Interviewer: Which surface of the target, Autophagy-related protein 27 (ATG27) from Vanderwaltozyma polyspora, does this antibody Fv cover?

Target sequence: LKCANNRVLRKYHIDKHSAKKSVARDTPPSKTTEKWYVNPCEEHPADDIYDGCDKSDDICGIVMVDLPVFNKDPFVIKRIEATDMASFTATEESNALVLRYTGISWGQNMVAANIRYFCDKNSNEDEITSSIWANNDISIIIKGPSGCKK

Starting binder: VH: QVQLVQSGAEVKKPGSSVKVSCKASGYTFTDYWMNWVRQAPGQGLEWIGQIYPGDSDTRYNAKFQGRVTITVDKSTTTAYMELSSLRSEDTAVYFCARLEIEAWTEAFDIWGQGTTVTVSS VL: DIQMTQSPSSLSASVGDRVTITCKASQSIRSWLNWYQQKPGKAPKFLIYMASSLQSGVPDRFSGSGSGTDFTLTISSLQPEDFATYFCQQYYKMPHTFGQGTKLEIK

This is the structural model for those sequences.
């Protein structure tokens, strides 16, 4: 019911999809991996979400460090979660559906998340094409069916 | 002042239909879901269905599907609920209620005064 | 449909008492639960959203708690205007469903 009655979201296919992405960065002597899961409507959670994320999360970001020189298993250093308790707005820009979450805890900081959905009628899946930090905001771009009006 | 005013009490025979009206004022009628909820004597509340007046998007509780029709007249800012094939267990007070949505929360924040429908032989 | 079961069905109490009303969901609804107050012959009045958050204008003697399947409404010091029937309501899945109500009566 989460998106079904929303004045903006009810007109989009967003209730049928989730998206995830893993981005690895070489940060010698370590490797850093950022894992993102985005599922604002909770209707179709991914079956294989990242360890440390909950299927009920709207947004989950996990930062992991791998220290191969020390032969250690990767471990989580940061977790970012937006749930149904976060402040939330949905708006339309000229060619994007925009979700903004505020009041997200990240360590001792508060951050915002901006999720921009662009329509791709040729895809059956949502794809995270960008995940960029700017100051304390995370901006995520998703292309796929969720950005398309019903 | 935000207000929902319903039509008066009805006494009906089994097998007939009833149409209850709900006149909205004091807010933008087309921007809020209008809901219908009933309460049988001494009983709890039962959600019947809802309509979004802006585009007539209409959703029903499956229990009432096939017997209920919810409509709006935007020019008079009035919602209607029609229940057909009435039975004695349809005797209840019928309420209209506005659904307020903020972020992910939903609540029936404004209610009509209720319309008593009595179904008896 | 998600079944909402309230306990007790009725309760007698005196002004100044602390009362607790419970609501149980047939499956997890997380914290997506509202509480309403209804006086005889009147429409329900919205009190609490998201299990524990008070609506504006609701006295702070009202409080809500719980998540998952088990929820409580507490009135810390009962006032004469609090004698009413109380309903929980889930908005996690359609159809919206309500508890059967708890009638709070003066002892």
């Amino acid at each position: 019911l989460k998106c079904a009655n929303n004045r903006v979201l009810r007109k989009y296919h967003i209730d049928k999809h989730s998206a995830k992405k893993s981005v690895a960065r070489d940060t010698p002597p370590s490797k850093t991996t950022e894992k993102w899961y985005v599922n604002p409507c909770e209707e179709h959670p991914a079956d294989d979400i990242y360890d440390g994320c909950d299927k009920s999360d709207d947004i989950c970001g996990i930062v992991m460090v791998d220290l191969p020189v020390f032969n250690k298993d990767p471990f989580v250093i940061k977790r970012i979660e937006a749930t149904d308790m976060a402040s939330f707005t949905a708006t339309e820009e000229s060619n994007a559906l925009v979700l903004r979450y505020t009041g997200i805890s990240w360590g001792q900081n508060m951050v915002a998340a901006n999720i921009r959905y662009f329509c791709d009628k040729n895809s059956n899946e949502d794809e995270i094409t960008s995940s960029i930090w700017a100051n304390n905001d995370i901006s995520i771009i998703i292309k796929g069916p969720s950005g398309c009006k019903k | 002042q935000v207000q929902l005013v319903q039509s008066g009490a009805e006494v009906k025979k089994p097998g007939s239909s009833v149409k209850v009206s709900c006149k909205a004022s004091g807010y933008t009628f087309t921007d809020y879901w209008m809901n219908w909820v009933r309460q049988a004597p001494g009983q709890g509340l039962e959600w019947i269905g809802q309509i979004y007046p802006g585009d007539s998007d209409t959703r029903y509780n499956a229990k009432f599907q096939g017997r209920v029709t919810i409509t709006v007249d935007k020019s008079t800012t009035t919602a209607y609920m029609e229940l057909s094939s009435l039975r004695s267990e349809d005797t209840a007070v019928y309420f209209c209620a506005r659904l307020e949505i903020e972020a992910w929360t939903e609540a029936f924040d404004i209610w009509g005064q209720g319309t008593t429908v009595t179904v008896s032989s | 449909d998600i079944q909402m079961t309230q306990s007790p069905s009725s309760l007698s109490a005196s002004v100044g008492d602390r009362v607790t009303i419970t609501c149980k969901a047939s499956q997890s609804i997380r914290s997506w639960l509202n509480w309403y107050q209804q006086k005889p012959g009147k429409a329900p009045k919205f009190l609490i959203y998201m299990a524990s958050s008070l609506q504006s204008g609701v006295p702070d003697r009202f409080s809500g708690s719980g998540s998952g399947t088990d929820f409580t409404l507490t009135i810390s010091s009962l006032q004469p205007e609090d004698f009413a029937t109380y309903f929980c309501q889930q908005y996690y899945k359609m159809p919206h469903t309500f508890g059967q109500g708890t009638k709070l009566e003066i002892k």

Designer: Mainly the target's N-terminal stretch, Leu1 to Arg10, and a neighbouring patch around Asp84 and Phe88. Numbering runs sequentially along each chain. All structures and effects on binding here are computed rather than measured.

Interviewer: How does a design with light Trp32Asn and Lys93Met compare with the start?

Designer: Light Trp32 lies against target Lys2 and Asp84, hydrogen-bonding to the latter, while Lys93 grazes target Leu1. The design is predicted to bind far more weakly, with no reliable pose. Losing the aromatic ring may be responsible, but neither substitution is isolated.

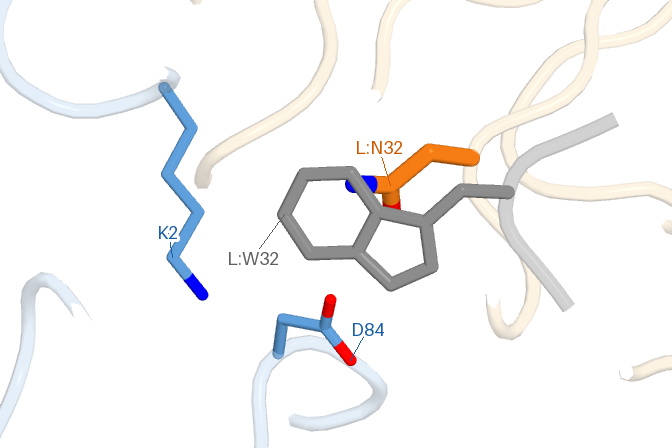
Light Trp32Asn near target Lys2 and Asp84, with the old side chain gray, the new one orange and target residues blue. Throughout, dashed lines are the polar contacts of just the one model drawn; only those that persist from model to model count as bonds in the text.

Interviewer: Briefly, light Lys93Ser with His96Tyr?

Designer: Both old residues meet target Leu1, His96 more substantially. The pair improves predicted binding and becomes the baseline. Ser93 remains peripheral, while Tyr96 keeps the Leu1 contact and hydrogen-bonds to target Asn5, so its longer reach plausibly helps.

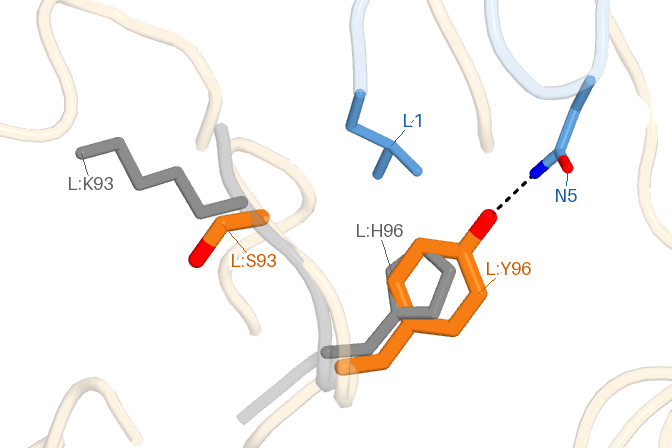
Light His96Tyr and Lys93Ser beside target Leu1 and Asn5.

Interviewer: What happens with heavy Trp104Gln and light Met50Gln?

Designer: Heavy Trp104 nestles among target Lys2, Cys3, Leu9, Asp84 and Phe88 and hydrogen-bonds to Asp58. Light Met50 rests on target Asp84 and Met85. Modelled binding stays about level, so the baseline stands. Both glutamines bond to the target backbone, Gln104 from Asp84 to Ala86 and Gln50 at Asp84, perhaps offsetting lost packing.

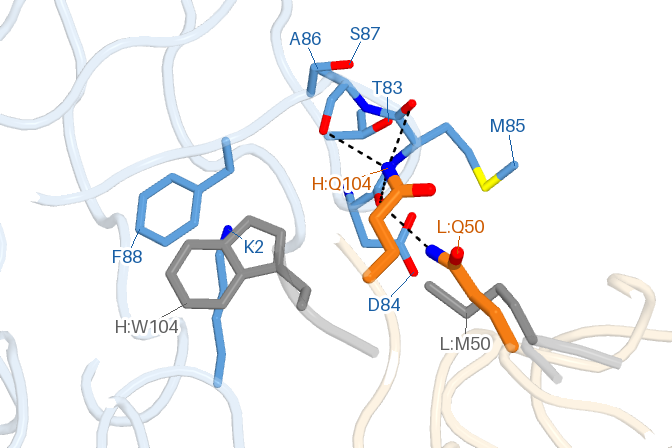
Heavy Trp104Gln and light Met50Gln with target Lys2 and Thr83 through Phe88.

Interviewer: And heavy Trp104Gln with heavy Asp55Val?

Designer: Trp104 has those same contacts, and Asp55 forms a salt bridge with target Arg10. Predicted binding is far weaker than the baseline's, without a dependable pose. The lost charge is a suspect, though Gln104 also lacks its earlier partner, light Gln50.

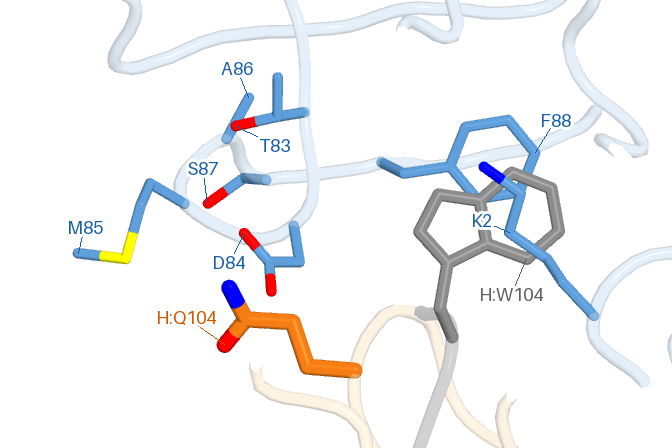
Heavy Trp104Gln with target Lys2 and Thr83 through Phe88.

Interviewer: Light Met50Gln with light Tyr92Val?

Designer: Met50 touches target Asp84 and Met85, and Tyr92 shares a backbone hydrogen bond with target Leu1. The pair severely impairs predicted binding and leaves the placement uncertain. Valine could make that same bond, so the contacts don't explain this.

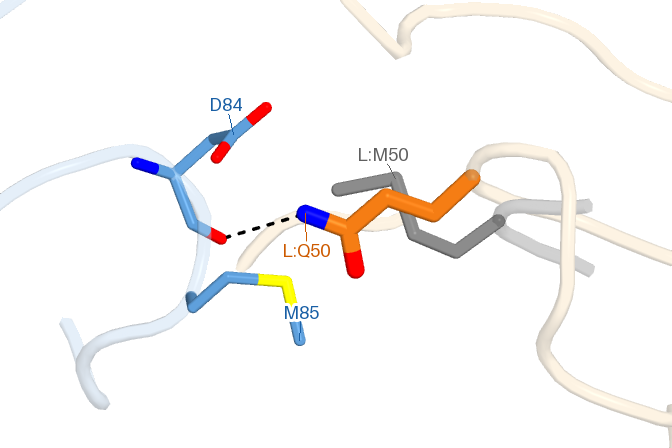
Light Met50Gln near target Asp84 and Met85.

Interviewer: What happens with heavy Asp55Arg and light Ser93Lys?

Designer: Asp55 pairs with target Arg10, and Ser93 skims target Leu1. Binding is expected to deteriorate sharply, and no convincing pose emerges. The starting design accommodates Lys93, so the likelier cause is a positive charge replacing a negative one opposite Arg10.

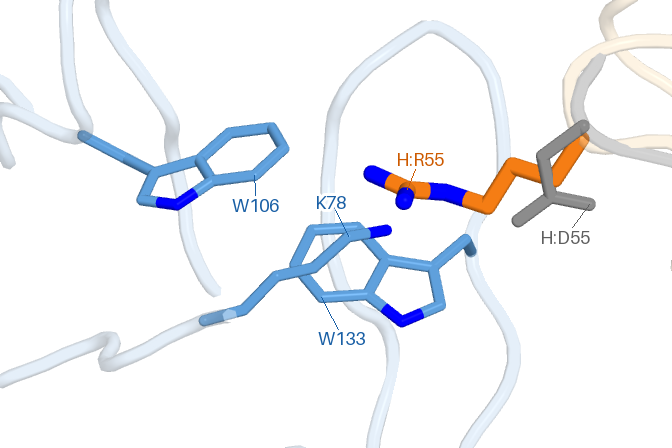
Heavy Asp55Arg with target Lys78, Trp106 and Trp133, the old binder overlaid on the new pose.

Interviewer: How does light Trp32Tyr with Met50Lys compare?

Designer: Both old residues contact target Asp84, with Trp32 also reaching Lys2 and Met50 reaching Met85. This design is predicted to bind more tightly, and both substitutions join the baseline. Both new residues lie against Asp84 and hydrogen-bond to it, Lys50 to its backbone. Tyrosine preserves a ring and a donor, and lysine may suit the acidic surroundings, but their contributions can't be separated.

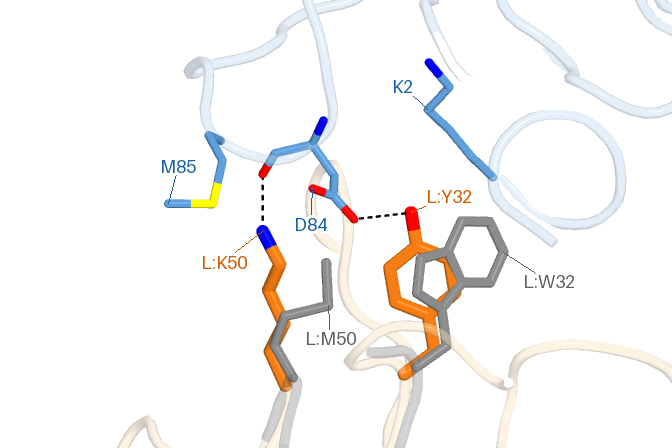
Light Trp32Tyr and Met50Lys with target Lys2, Asp84 and Met85.

Interviewer: Briefly, heavy Asp31Gln?

Designer: In the baseline, Asp31 only brushes target Arg7. The substitution impairs predicted binding and is dropped. Gln31 gains a backbone hydrogen bond to Arg7, but heavy Trp33 loses contact with target Arg10, and heavy Trp104 with target Asp58 and Thr83. Those losses may outweigh the gains here and elsewhere.

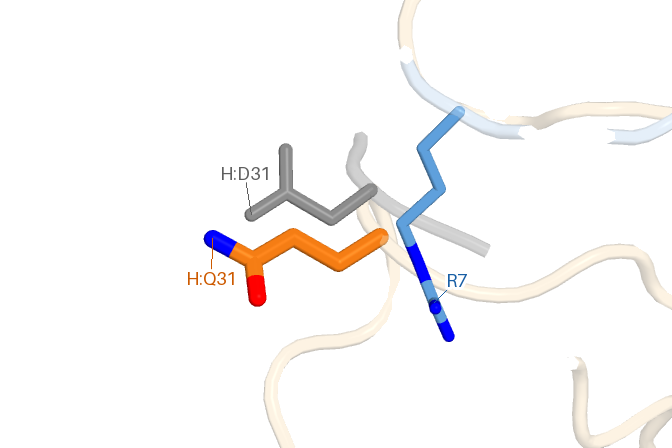
Heavy Asp31Gln beside target Arg7.

Interviewer: What happens with heavy Gln50Leu?

Designer: Heavy Gln50 has only marginal contact with target Asn5. Modelled binding deteriorates greatly, with no trustworthy pose. So slight a contact hardly explains that, although leucine might disturb the polar network around Asn5.

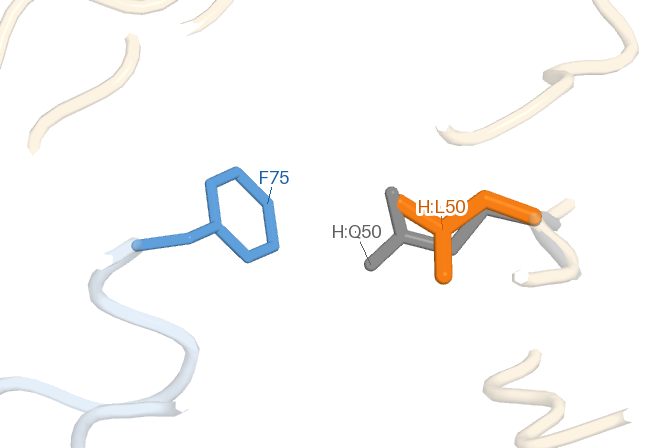
Heavy Gln50Leu with target Phe75, the old binder overlaid on the new pose.

Interviewer: How does heavy Trp33Met compare?

Designer: Trp33 presses against target Asn5 and Arg10 and hydrogen-bonds to the Asn5 backbone. The design is predicted to bind far more weakly than the baseline, and its pose is unresolved. Methionine offers neither the flat ring nor the donor, which probably accounts for it.

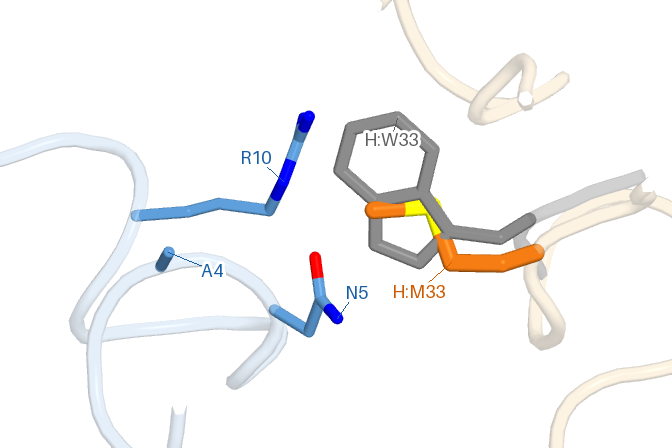
Heavy Trp33Met with target Ala4, Asn5 and Arg10.

Interviewer: Heavy Arg59Ser with Ile101Gln?

Designer: Arg59 hydrogen-bonds to target Asn5 and the Ala4 backbone, despite sitting near the target's positive Arg10. Ile101 leans on Asn5. The pair greatly impairs predicted binding, leaving no credible pose. Any relief from repulsion seems too small to repay disrupting those contacts.

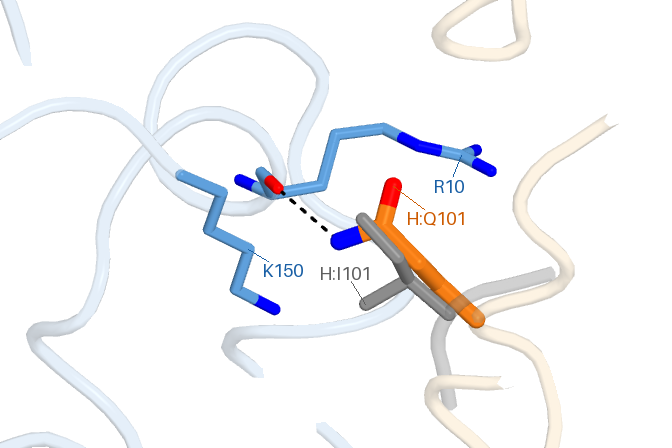
Heavy Ile101Gln with target Arg10 and Lys150, the old binder overlaid on the new pose.

Interviewer: What happens with heavy Tyr52Glu and Asp57Tyr?

Designer: Both hold target Arg10, Tyr52 by packing and Asp57 by a salt bridge. Binding is expected to fall steeply, with no settled pose. A ring and an acid are still present, which suggests their exact placement matters.

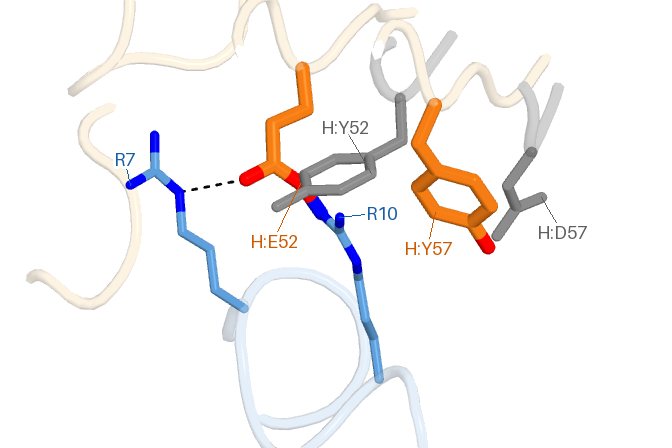
Heavy Tyr52Glu and Asp57Tyr near target Arg7 and Arg10.

Interviewer: How does heavy Ile101Val with Ala103Gly compare?

Designer: Ile101 contacts target Asn5, and Ala103 grazes target Lys2 and Phe88. Predicted binding is tighter, making this the baseline. Val101 touches both Asn5 and Asn6 of the target, while Gly103 stays marginal. Smaller residues may let the loop settle better, though either could be responsible.

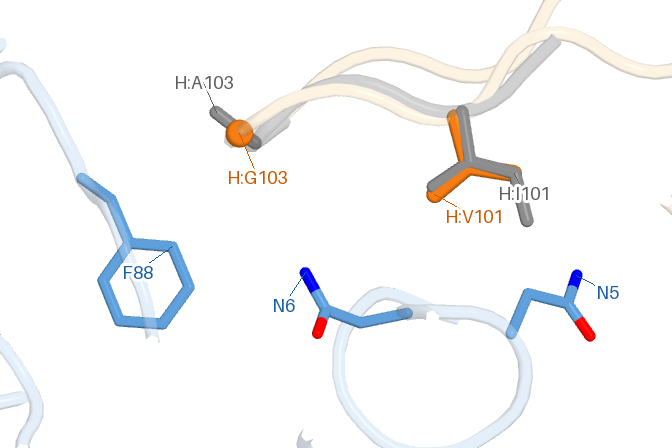
Heavy Ile101Val and Ala103Gly with target Asn5, Asn6 and Phe88.

Interviewer: Briefly, heavy Gly103Ala with Glu106Gln?

Designer: Gly103 skims target Lys2 and Phe88, while Glu106 lies against target Leu1 and Asn5, hydrogen-bonding to the latter. The pair strongly impairs predicted binding. Ala103 makes no consistent contact, and Gln106 keeps the hydrogen bond but loses the packing. Despite gains elsewhere, heavy Trp33 and Trp104 also lose contacts, suggesting a poorer overall fit.

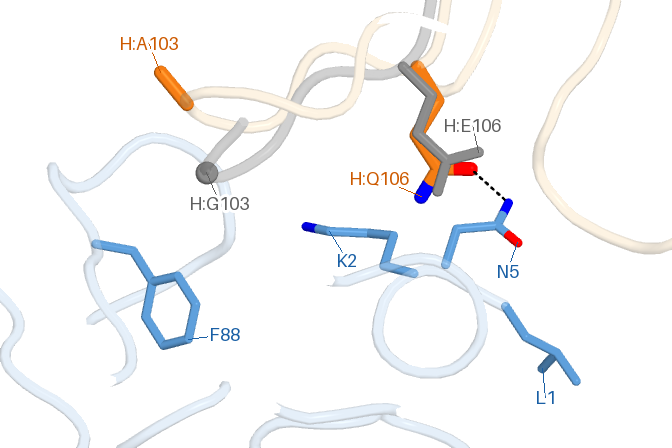
Heavy Glu106Gln and Gly103Ala with target Leu1, Lys2, Asn5 and Phe88.

Interviewer: Which design ranks best overall?

Designer: The one carrying light Trp32Tyr, Met50Lys, Lys93Ser and His96Tyr with heavy Ile101Val and Ala103Gly. Its predicted binding is far better than the start's, with moderate confidence in the modelled interface.

Final binder: VH: QVQLVQSGAEVKKPGSSVKVSCKASGYTFTDYWMNWVRQAPGQGLEWIGQIYPGDSDTRYNAKFQGRVTITVDKSTTTAYMELSSLRSEDTAVYFCARLEVEGWTEAFDIWGQGTTVTVSS VL: DIQMTQSPSSLSASVGDRVTITCKASQSIRSYLNWYQQKPGKAPKFLIYKASSLQSGVPDRFSGSGSGTDFTLTISSLQPEDFATYFCQQYYSMPYTFGQGTKLEIK

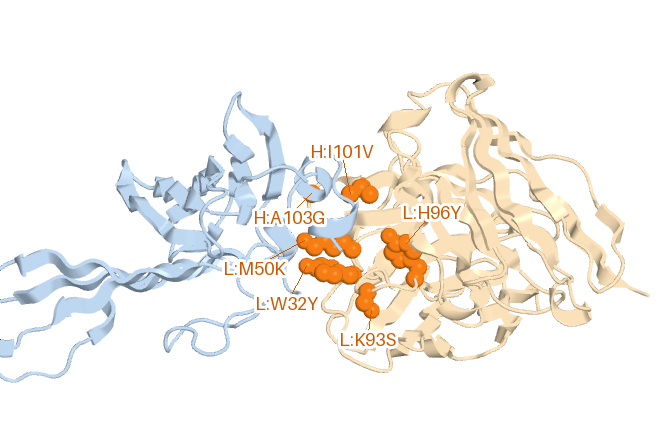
The whole final complex, target pale blue and binder pale orange, with side chains that differ from the start as orange spheres.

Interviewer: What does this target want from a binder?

Designer: Around target Arg10, the predictions favor acids at heavy 55 and 57 and tyrosine at heavy 52. Around target Leu1 and Asn5, they favor hydrogen-bonding side chains: heavy Trp33, Gln50, Arg59 and Glu106, and light Tyr96. Small residues suit heavy 101 and 103 as a pair. Target Asp84 is best served by light Arg30, Tyr32 and Lys50, combining positive charge with an aromatic donor. Heavy Trp104 packs broadly, though glutamine does about as well alongside light Gln50. The predictions argue against removing or rearranging the acids facing Arg10, or putting nonpolar side chains in place of the hydrogen-bonding ones around Asn5.